# A nanobody against a gammaproteobacterial toxin

A phenylalanine on a helix, close to two glutamates, marks the binding site on this toxin from Gammaproteobacteria. The site also takes in further helical surface and a strand near the N-terminus.

Target sequence: MSNYRLSPLAEEDLFKIISTTIESWGSAQAKVYAQTIDSALLKLAQYPDFGRERSDVYNGARSFPVEKHIVFYQVSDNGIDVARILHQRMDLSKHF

Starting nanobody: EVQLVESGGGVVQPGGSLRLSCAASGFTIGVGGMYWYRQAAGIERELIASIQILDPPEYVDSVKGRFTISRDNSENTMYLQMNSLRAEDTGLYYCAKSYRLLGPFSDVLPEDMDVWGQGTLVTVSS

Backbone model:
Amino acid sequence: MSNYRLSPLAEEDLFKIISTTIESWGSAQAKVYAQTIDSALLKLAQYPDFGRERSDVYNGARSFPVEKHIVFYQVSDNGIDVARILHQRMDLSKHF
Amino acid sequence: EVQLVESGGGVVQPGGSLRLSCAASGFTIGVGGMYWYRQAAGIERELIASIQILDPPEYVDSVKGRFTISRDNSENTMYLQMNSLRAEDTGLYYCAKSYRLLGPFSDVLPEDMDVWGQGTLVTVSS
């Protein structure tokens, strides 16, 4: 069964995204945004090659944009392992 | 690696109270849901309570109003406060976590969990 797994850092990334969205826009909008991210991750787990190859970040890395964020992941035997979920404007050198 | 350790089980009379703890290590309690299950002898594990950042805690009908799930992020610990205990509450109590977001309480299955605690025994007897 294809599925995704969040790394500890990716789970922390998602926590911060959700917390910030709650503070700025309220819990209803945060839930919609979290569901959007979840849906994208499930699709990537079924189609792991859908993201762009990003060997410039680390060997085996792929990326896929979701709204204002970029998911960085690698292919696993059972789907994908999510490495990070970073804002599209972040300096990647500080996060990898 | 991620570990969950339950404590606080024991023997209590009907009508009594216990507070169970689930100490987490290897991750910070955050966005992902955490869950309490119980297992009576000869029965499959039953999801009884869940807690997550976006939604109110949810409970199986048999414990609503008696049990309260909570968490303390500074201690990285989830709790289950059990009041007005009944004989049918006897069983092993497990905490659990998934490495992915899970759907509503009614759709959560034991096979969705990636980490289980060892369990703590609660016995309600006179």

All structures and changes in binding described here are computed, not measured. Numbering runs sequentially along each chain rather than by an antibody scheme. Substitutions are always in the nanobody, and each variant is made from and compared with the reference, the best design so far.

## The three loops at the site

What does L101I do in CDR3, where leucine hydrogen-bonds through its backbone to target Y4 and rests against L14 and D38? It is predicted to impair binding and is dropped. The variant cannot be placed reliably, so no contacts explain the loss.

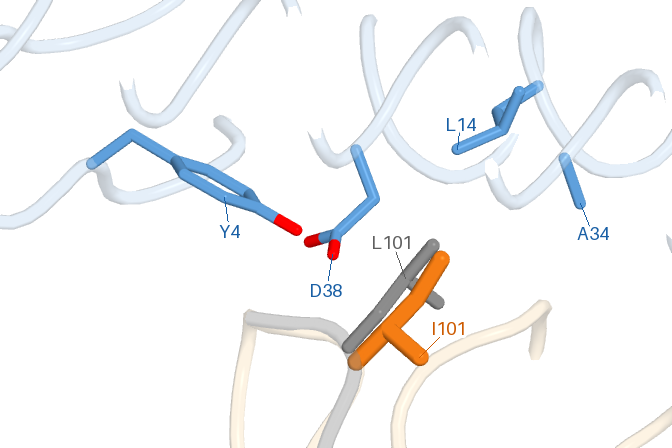
L101I beside target Y4, L14 and D38, with the old side chain gray, the new one orange and target residues blue. Dashes in these pictures mark polar contacts in a single prediction; some don't hold up in repeat predictions, and the text doesn't count them.

How do L54I, D55P and R100K fare together? In CDR2, L54 lies against target I18, I22, A30 and K31, and D55 forms a salt bridge with that lysine; in CDR3, R100 contacts target N3 and Y4. Predicted binding is far weaker. No dependable pose emerges, though proline cannot keep the salt bridge and may distort the loop.

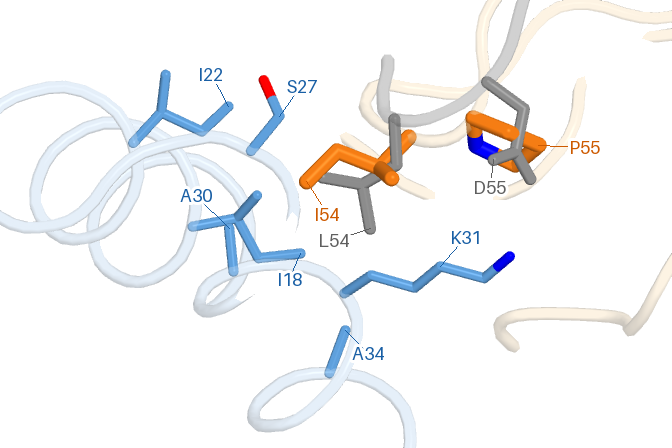
L54I and D55P near target I18, I22, A30 and K31.

What happens when CDR1 takes F27H, V31A and G32L? F27 has no steady contact, V31 touches target E11, L14 and F15, and the G32 backbone hydrogen-bonds to target E11. The modelled interface improves, and this variant becomes the reference. H27 grazes target P8 and E12, A31 contacts target E11 and F15, and L32 rests on target E11. Leucine may fill space that glycine leaves empty, but the three substitutions share the credit.

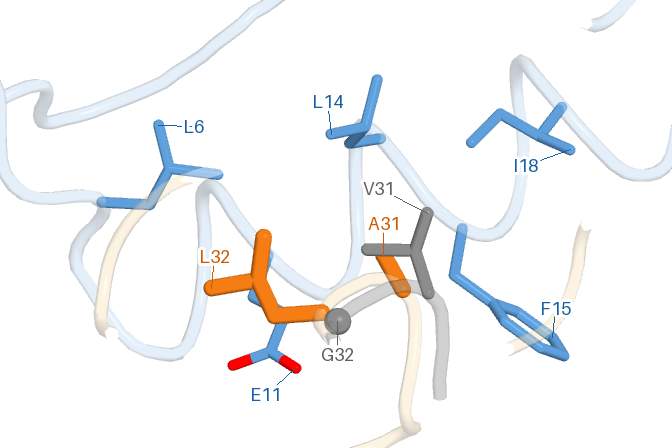
V31A and G32L beside target E11, L14 and F15.

What about I29L, I53R and L101V, one in each loop? I29 makes no lasting contact, I53 sits on target F15 and I18, and L101 meets target Y4, L14 and D38. The variant is predicted to bind much more weakly. Its placement is uncertain; a charged arginine facing a hydrophobic patch is one plausible cause.

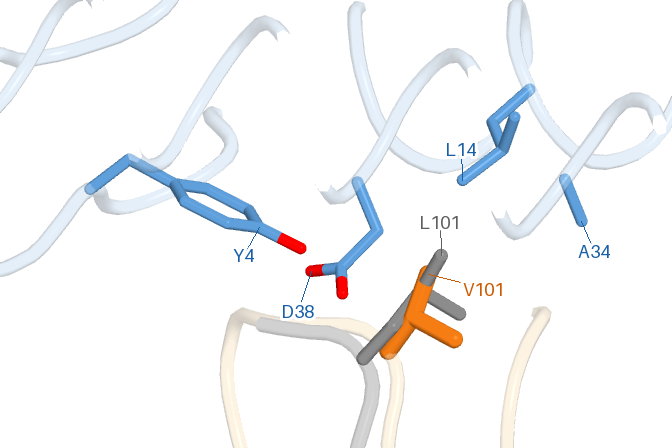
L101V near target Y4, L14 and D38.

Where do H27F, A31I and L32G lead? H27 brushes target P8 and E12, while A31 and L32 both touch target E11, with A31 also reaching target F15. The modelled interface deteriorates sharply, leaving no trustworthy pose. The variant amounts to the starting design with isoleucine at 31, so the two reversions, the added bulk or both may be responsible.

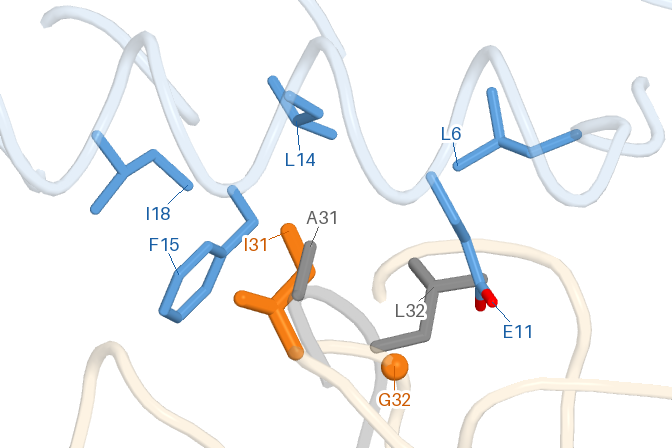
A31I and L32G beside target E11, L14 and F15.

How does L101I behave on the present reference, where leucine still bonds to target Y4 and contacts L14 and D38? Predicted binding is about the same, and leucine stays. I101 keeps the backbone bond and the contact with target D38, but not L14. Tolerance for isoleucine here seems to depend on the CDR1 sequence.

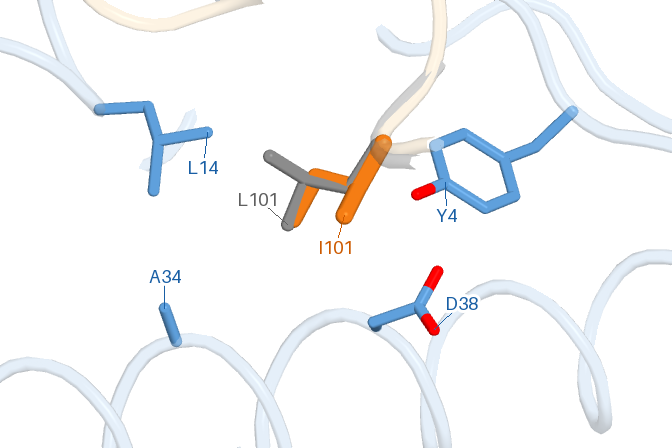
L101I among target Y4, L14, A34 and D38.

## CDR1 on the helix, CDR3 on the strand

What follows from I29W, L32Y and Y99Q? I29 has no regular partner, L32 touches target E11, and Y99 lies on target R5 while pairing backbones with L6. The set is predicted to diminish binding greatly. W29 finds no steady partner, Y32 moves to target L14 and I18, and Q99 bonds to the target L6 backbone and touches E11 instead of R5. Crowding at 32 or loss of the aromatic ring at 99 could account for this.

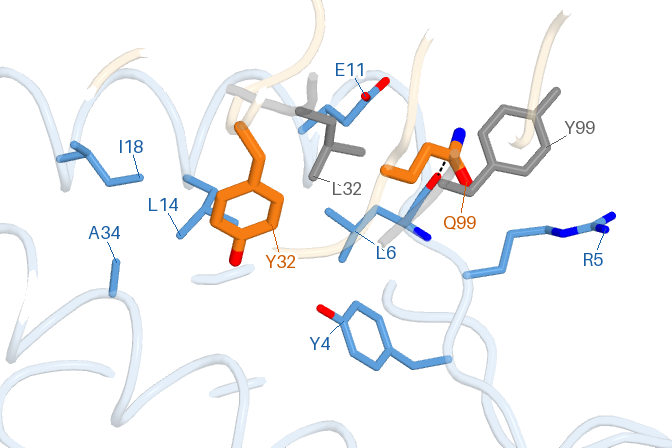
L32Y and Y99Q with target R5, L6, E11, L14 and I18.

Does A31V alone matter, given that alanine contacts target E11 and F15? Predicted binding is essentially unchanged, so the reference keeps alanine. Valine touches the same two residues, suggesting that its extra methyl groups fit but add little.

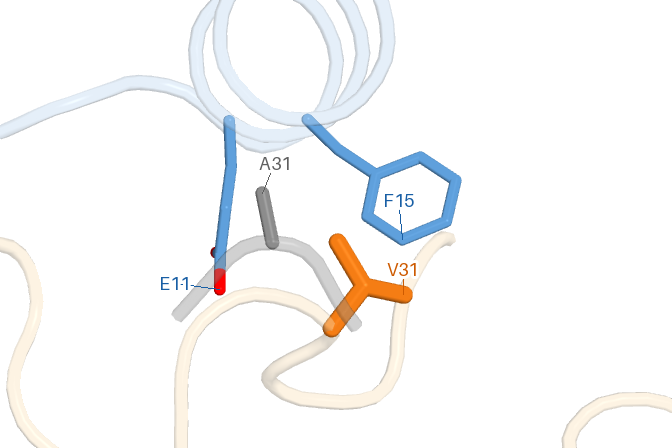
A31V beside target E11 and F15, with the old binder laid onto the new pose.

And if A31V comes with H27F and D107E? A31 sits on target E11 and F15, H27 skims target P8 and E12, and D107 in CDR3 has no stable contact. This combination is predicted to impair binding severely. F27 only grazes target E11, V31 adds target L14, and E107 remains unengaged. These contacts do not explain the drop, but since A31V alone is neutral, suspicion falls on the other two substitutions or the combination.

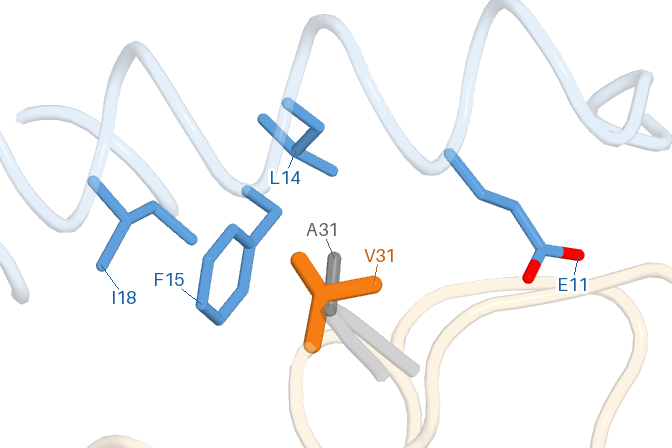
A31V near target E11, L14, F15 and I18.

What is the effect of H27F, G30R and L101I? H27 lightly touches target P8 and E12, G30 just reaches target F15, and L101 meets target Y4, L14 and D38. Predicted binding is much weaker. R30 forms a salt bridge with target E12, I101 packs more widely, and R100 pairs with target D38. However, F27 merely brushes target E11, and Y99 loses its backbone bond to target L6. Disturbed strand pairing or the missing histidine may outweigh the new contacts.

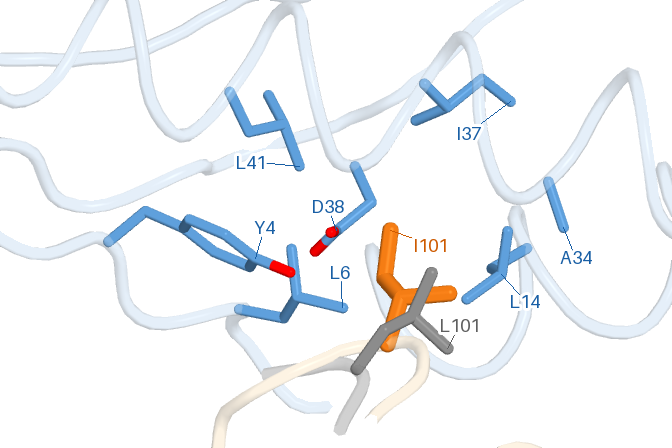
L101I among target Y4, L14, I37 and D38.

What does R100H do at the strand, where arginine hydrogen-bonds to target N3 and lies against N3 and Y4? The variant is predicted to bind more weakly. Histidine makes the same contacts, while A31 loses touch with target E11. Arginine's reach or charge may matter, though the local contacts do not show why.

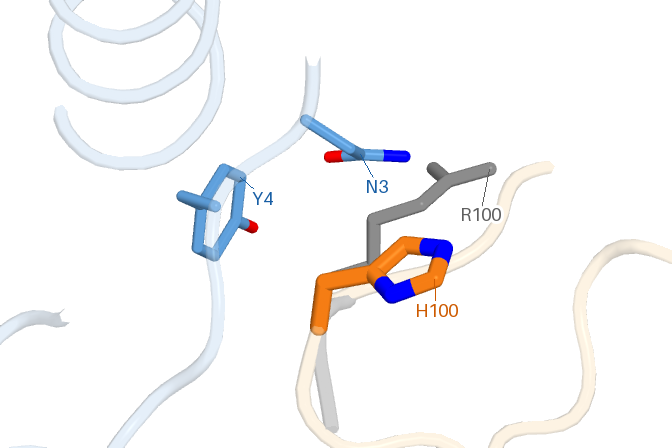
R100H beside target N3 and Y4.

How do L32I, L54M and L101T compare with the three leucines? L32 contacts target E11, L54 target I18, A30 and K31, and L101 target Y4, L14 and D38. The modelled interface deteriorates greatly, with no reliable placement. Altered side-chain shapes, or a polar threonine near target L14, might spoil the fit.

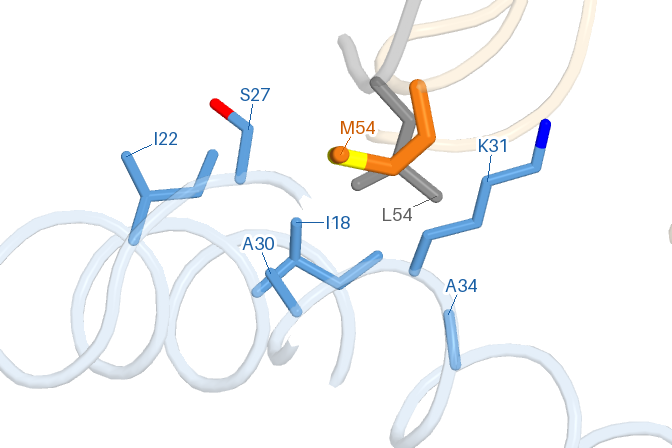
L54M near target I18, I22, A30 and K31.

What does G30R do by itself, replacing a glycine that scarcely reaches target F15? It is predicted to boost binding and is carried into the new reference. R30 forms a salt bridge with target E12 and lies against F15. Arginine's long stem and charged tip probably suit this pairing of ring and acid, outweighing the like charge of nearby target K16. Elsewhere, A31 leaves target E11 and F15, and L101 leaves target L14.

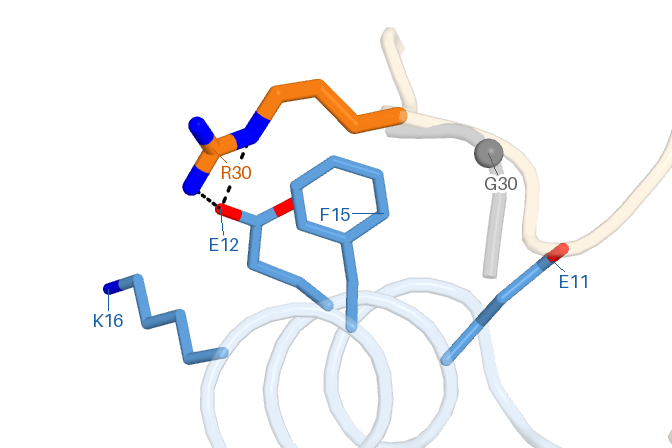
G30R with target E11, E12, F15 and K16.

## The hydrophobic helix face and the neighbouring strand

What comes of R30G, L32G and L101I? R30 engages target E12 and F15. L32 now covers target E11, L14 and F15, with a backbone bond to that glutamate, and L101 bonds to target Y4 and touches A34. The variant is predicted to bind far more weakly. G30 only skims target E11 and F15, G32 keeps just its backbone bond, and I101 holds target Y4 while contacting L14 and D38. Losing the salt bridge and leucine packing in CDR1 is the likely cost.

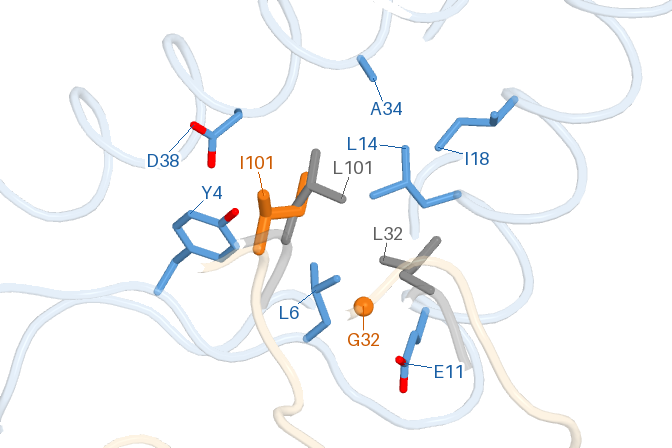
L32G and L101I with target Y4, E11, L14 and D38.

How does the site respond to L32G, I53V and Y99S? L32 lies on target E11, L14 and F15, I53 on target F15 and I18, and Y99 along target R5 and L6. Together they are predicted to diminish binding sharply. No clear pose is found, but all three substitutions shrink side chains, which probably removes packing surface.

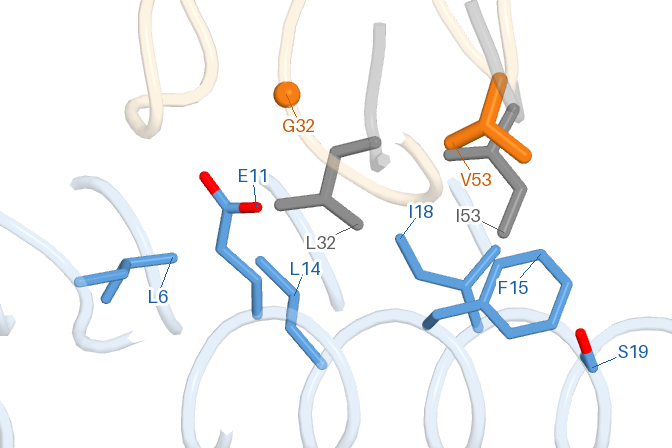
L32G and I53V near target E11, L14, F15 and I18.

What about R30Y, L32R and Y99L? R30 pairs with target E12, L32 covers target E11, L14 and F15, and Y99 runs beside target R5 and L6. Predicted binding is far weaker, and the pose is unresolved. Tyrosine cannot form the salt bridge, and arginine at 32 may suit its hydrophobic neighbours poorly despite the nearby glutamate.

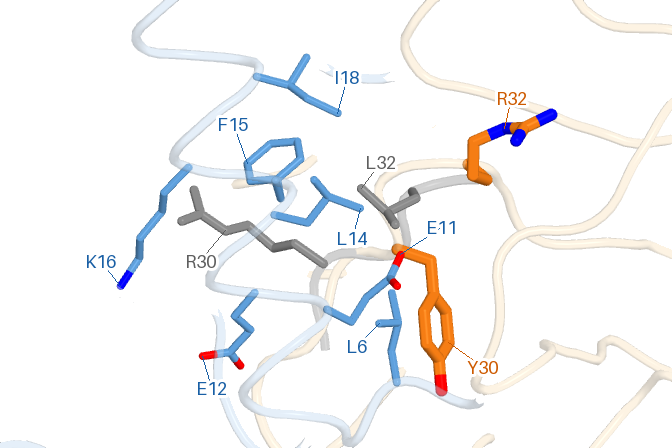
L32R and R30Y beside target E11, E12, L14 and F15.

Do I53L, Y99W and R100L change the picture? I53 contacts target F15 and I18, while Y99 and R100 follow the target strand from N3 to L6. They are predicted to impair binding heavily. Without a credible pose the cause is uncertain, though leucine at 100 lacks arginine's polar tip and tryptophan may crowd the strand.

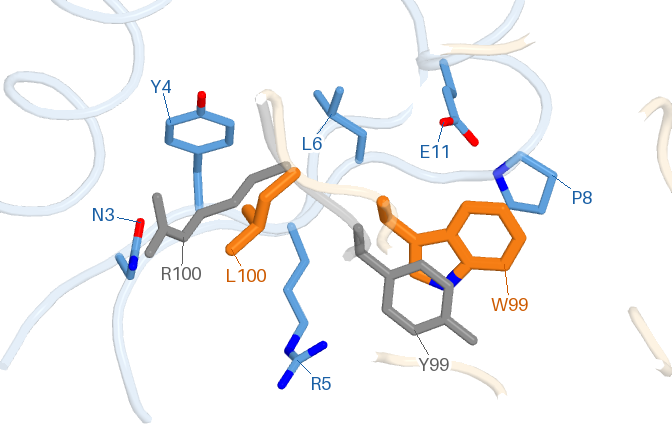
R100L and Y99W along target N3, Y4, R5 and L6.

What results from L32N, R100I and L101F? L32 rests on target E11, L14 and F15, R100 on target N3 and Y4, and L101 bonds to target Y4 and touches A34. The modelled interface deteriorates severely, and the nanobody has no settled position. Polarity at 32, lost charge at 100 and bulk at 101 are all possible causes.

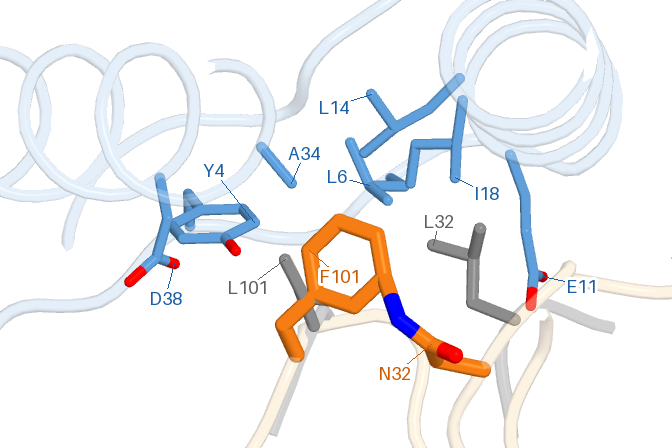
L101F and L32N near target Y4, E11, L14 and A34, with the variant laid onto the earlier design's pose.

## The whole interface

The best design carries F27H, G30R, V31A and G32L, all in CDR1. It is predicted to bind far more tightly than the starting nanobody, with moderate confidence in the modelled interface.

Final nanobody: EVQLVESGGGVVQPGGSLRLSCAASGHTIRALGMYWYRQAAGIERELIASIQILDPPEYVDSVKGRFTISRDNSENTMYLQMNSLRAEDTGLYYCAKSYRLLGPFSDVLPEDMDVWGQGTLVTVSS

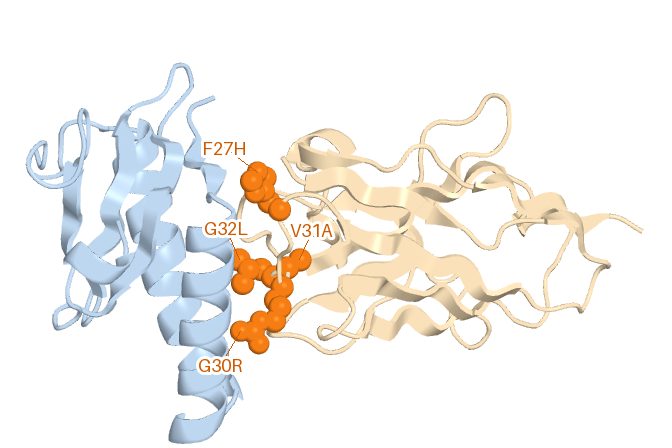
The final complex, with the target pale blue, the binder pale orange and side chains that differ from the start as orange spheres.

What does this target want from a binder? In CDR1, the predictions favor arginine at 30 to span target E12 and F15, the only gain traced to a single substitution. They also favor leucine at 32 over target E11, L14 and F15 and histidine at 27 beside target P8, though both are tested only in combinations. Alanine and valine fare alike at 31 when compared directly.

The favored design keeps aliphatic I53 and L54 around target I18, with salt bridges from D55 to target K31 and from K97 to target E11. Along the strand, aromatic Y99 and aliphatic L101 make backbone bonds to target L6 and Y4, and arginine is preferred to histidine at 100. Mostly on the evidence of combined substitutions, the predictions argue against shrinking the packing side chains, placing polar or charged groups at 32, 53 or 101, removing salt bridges, or disturbing the backbone pairing with the strand.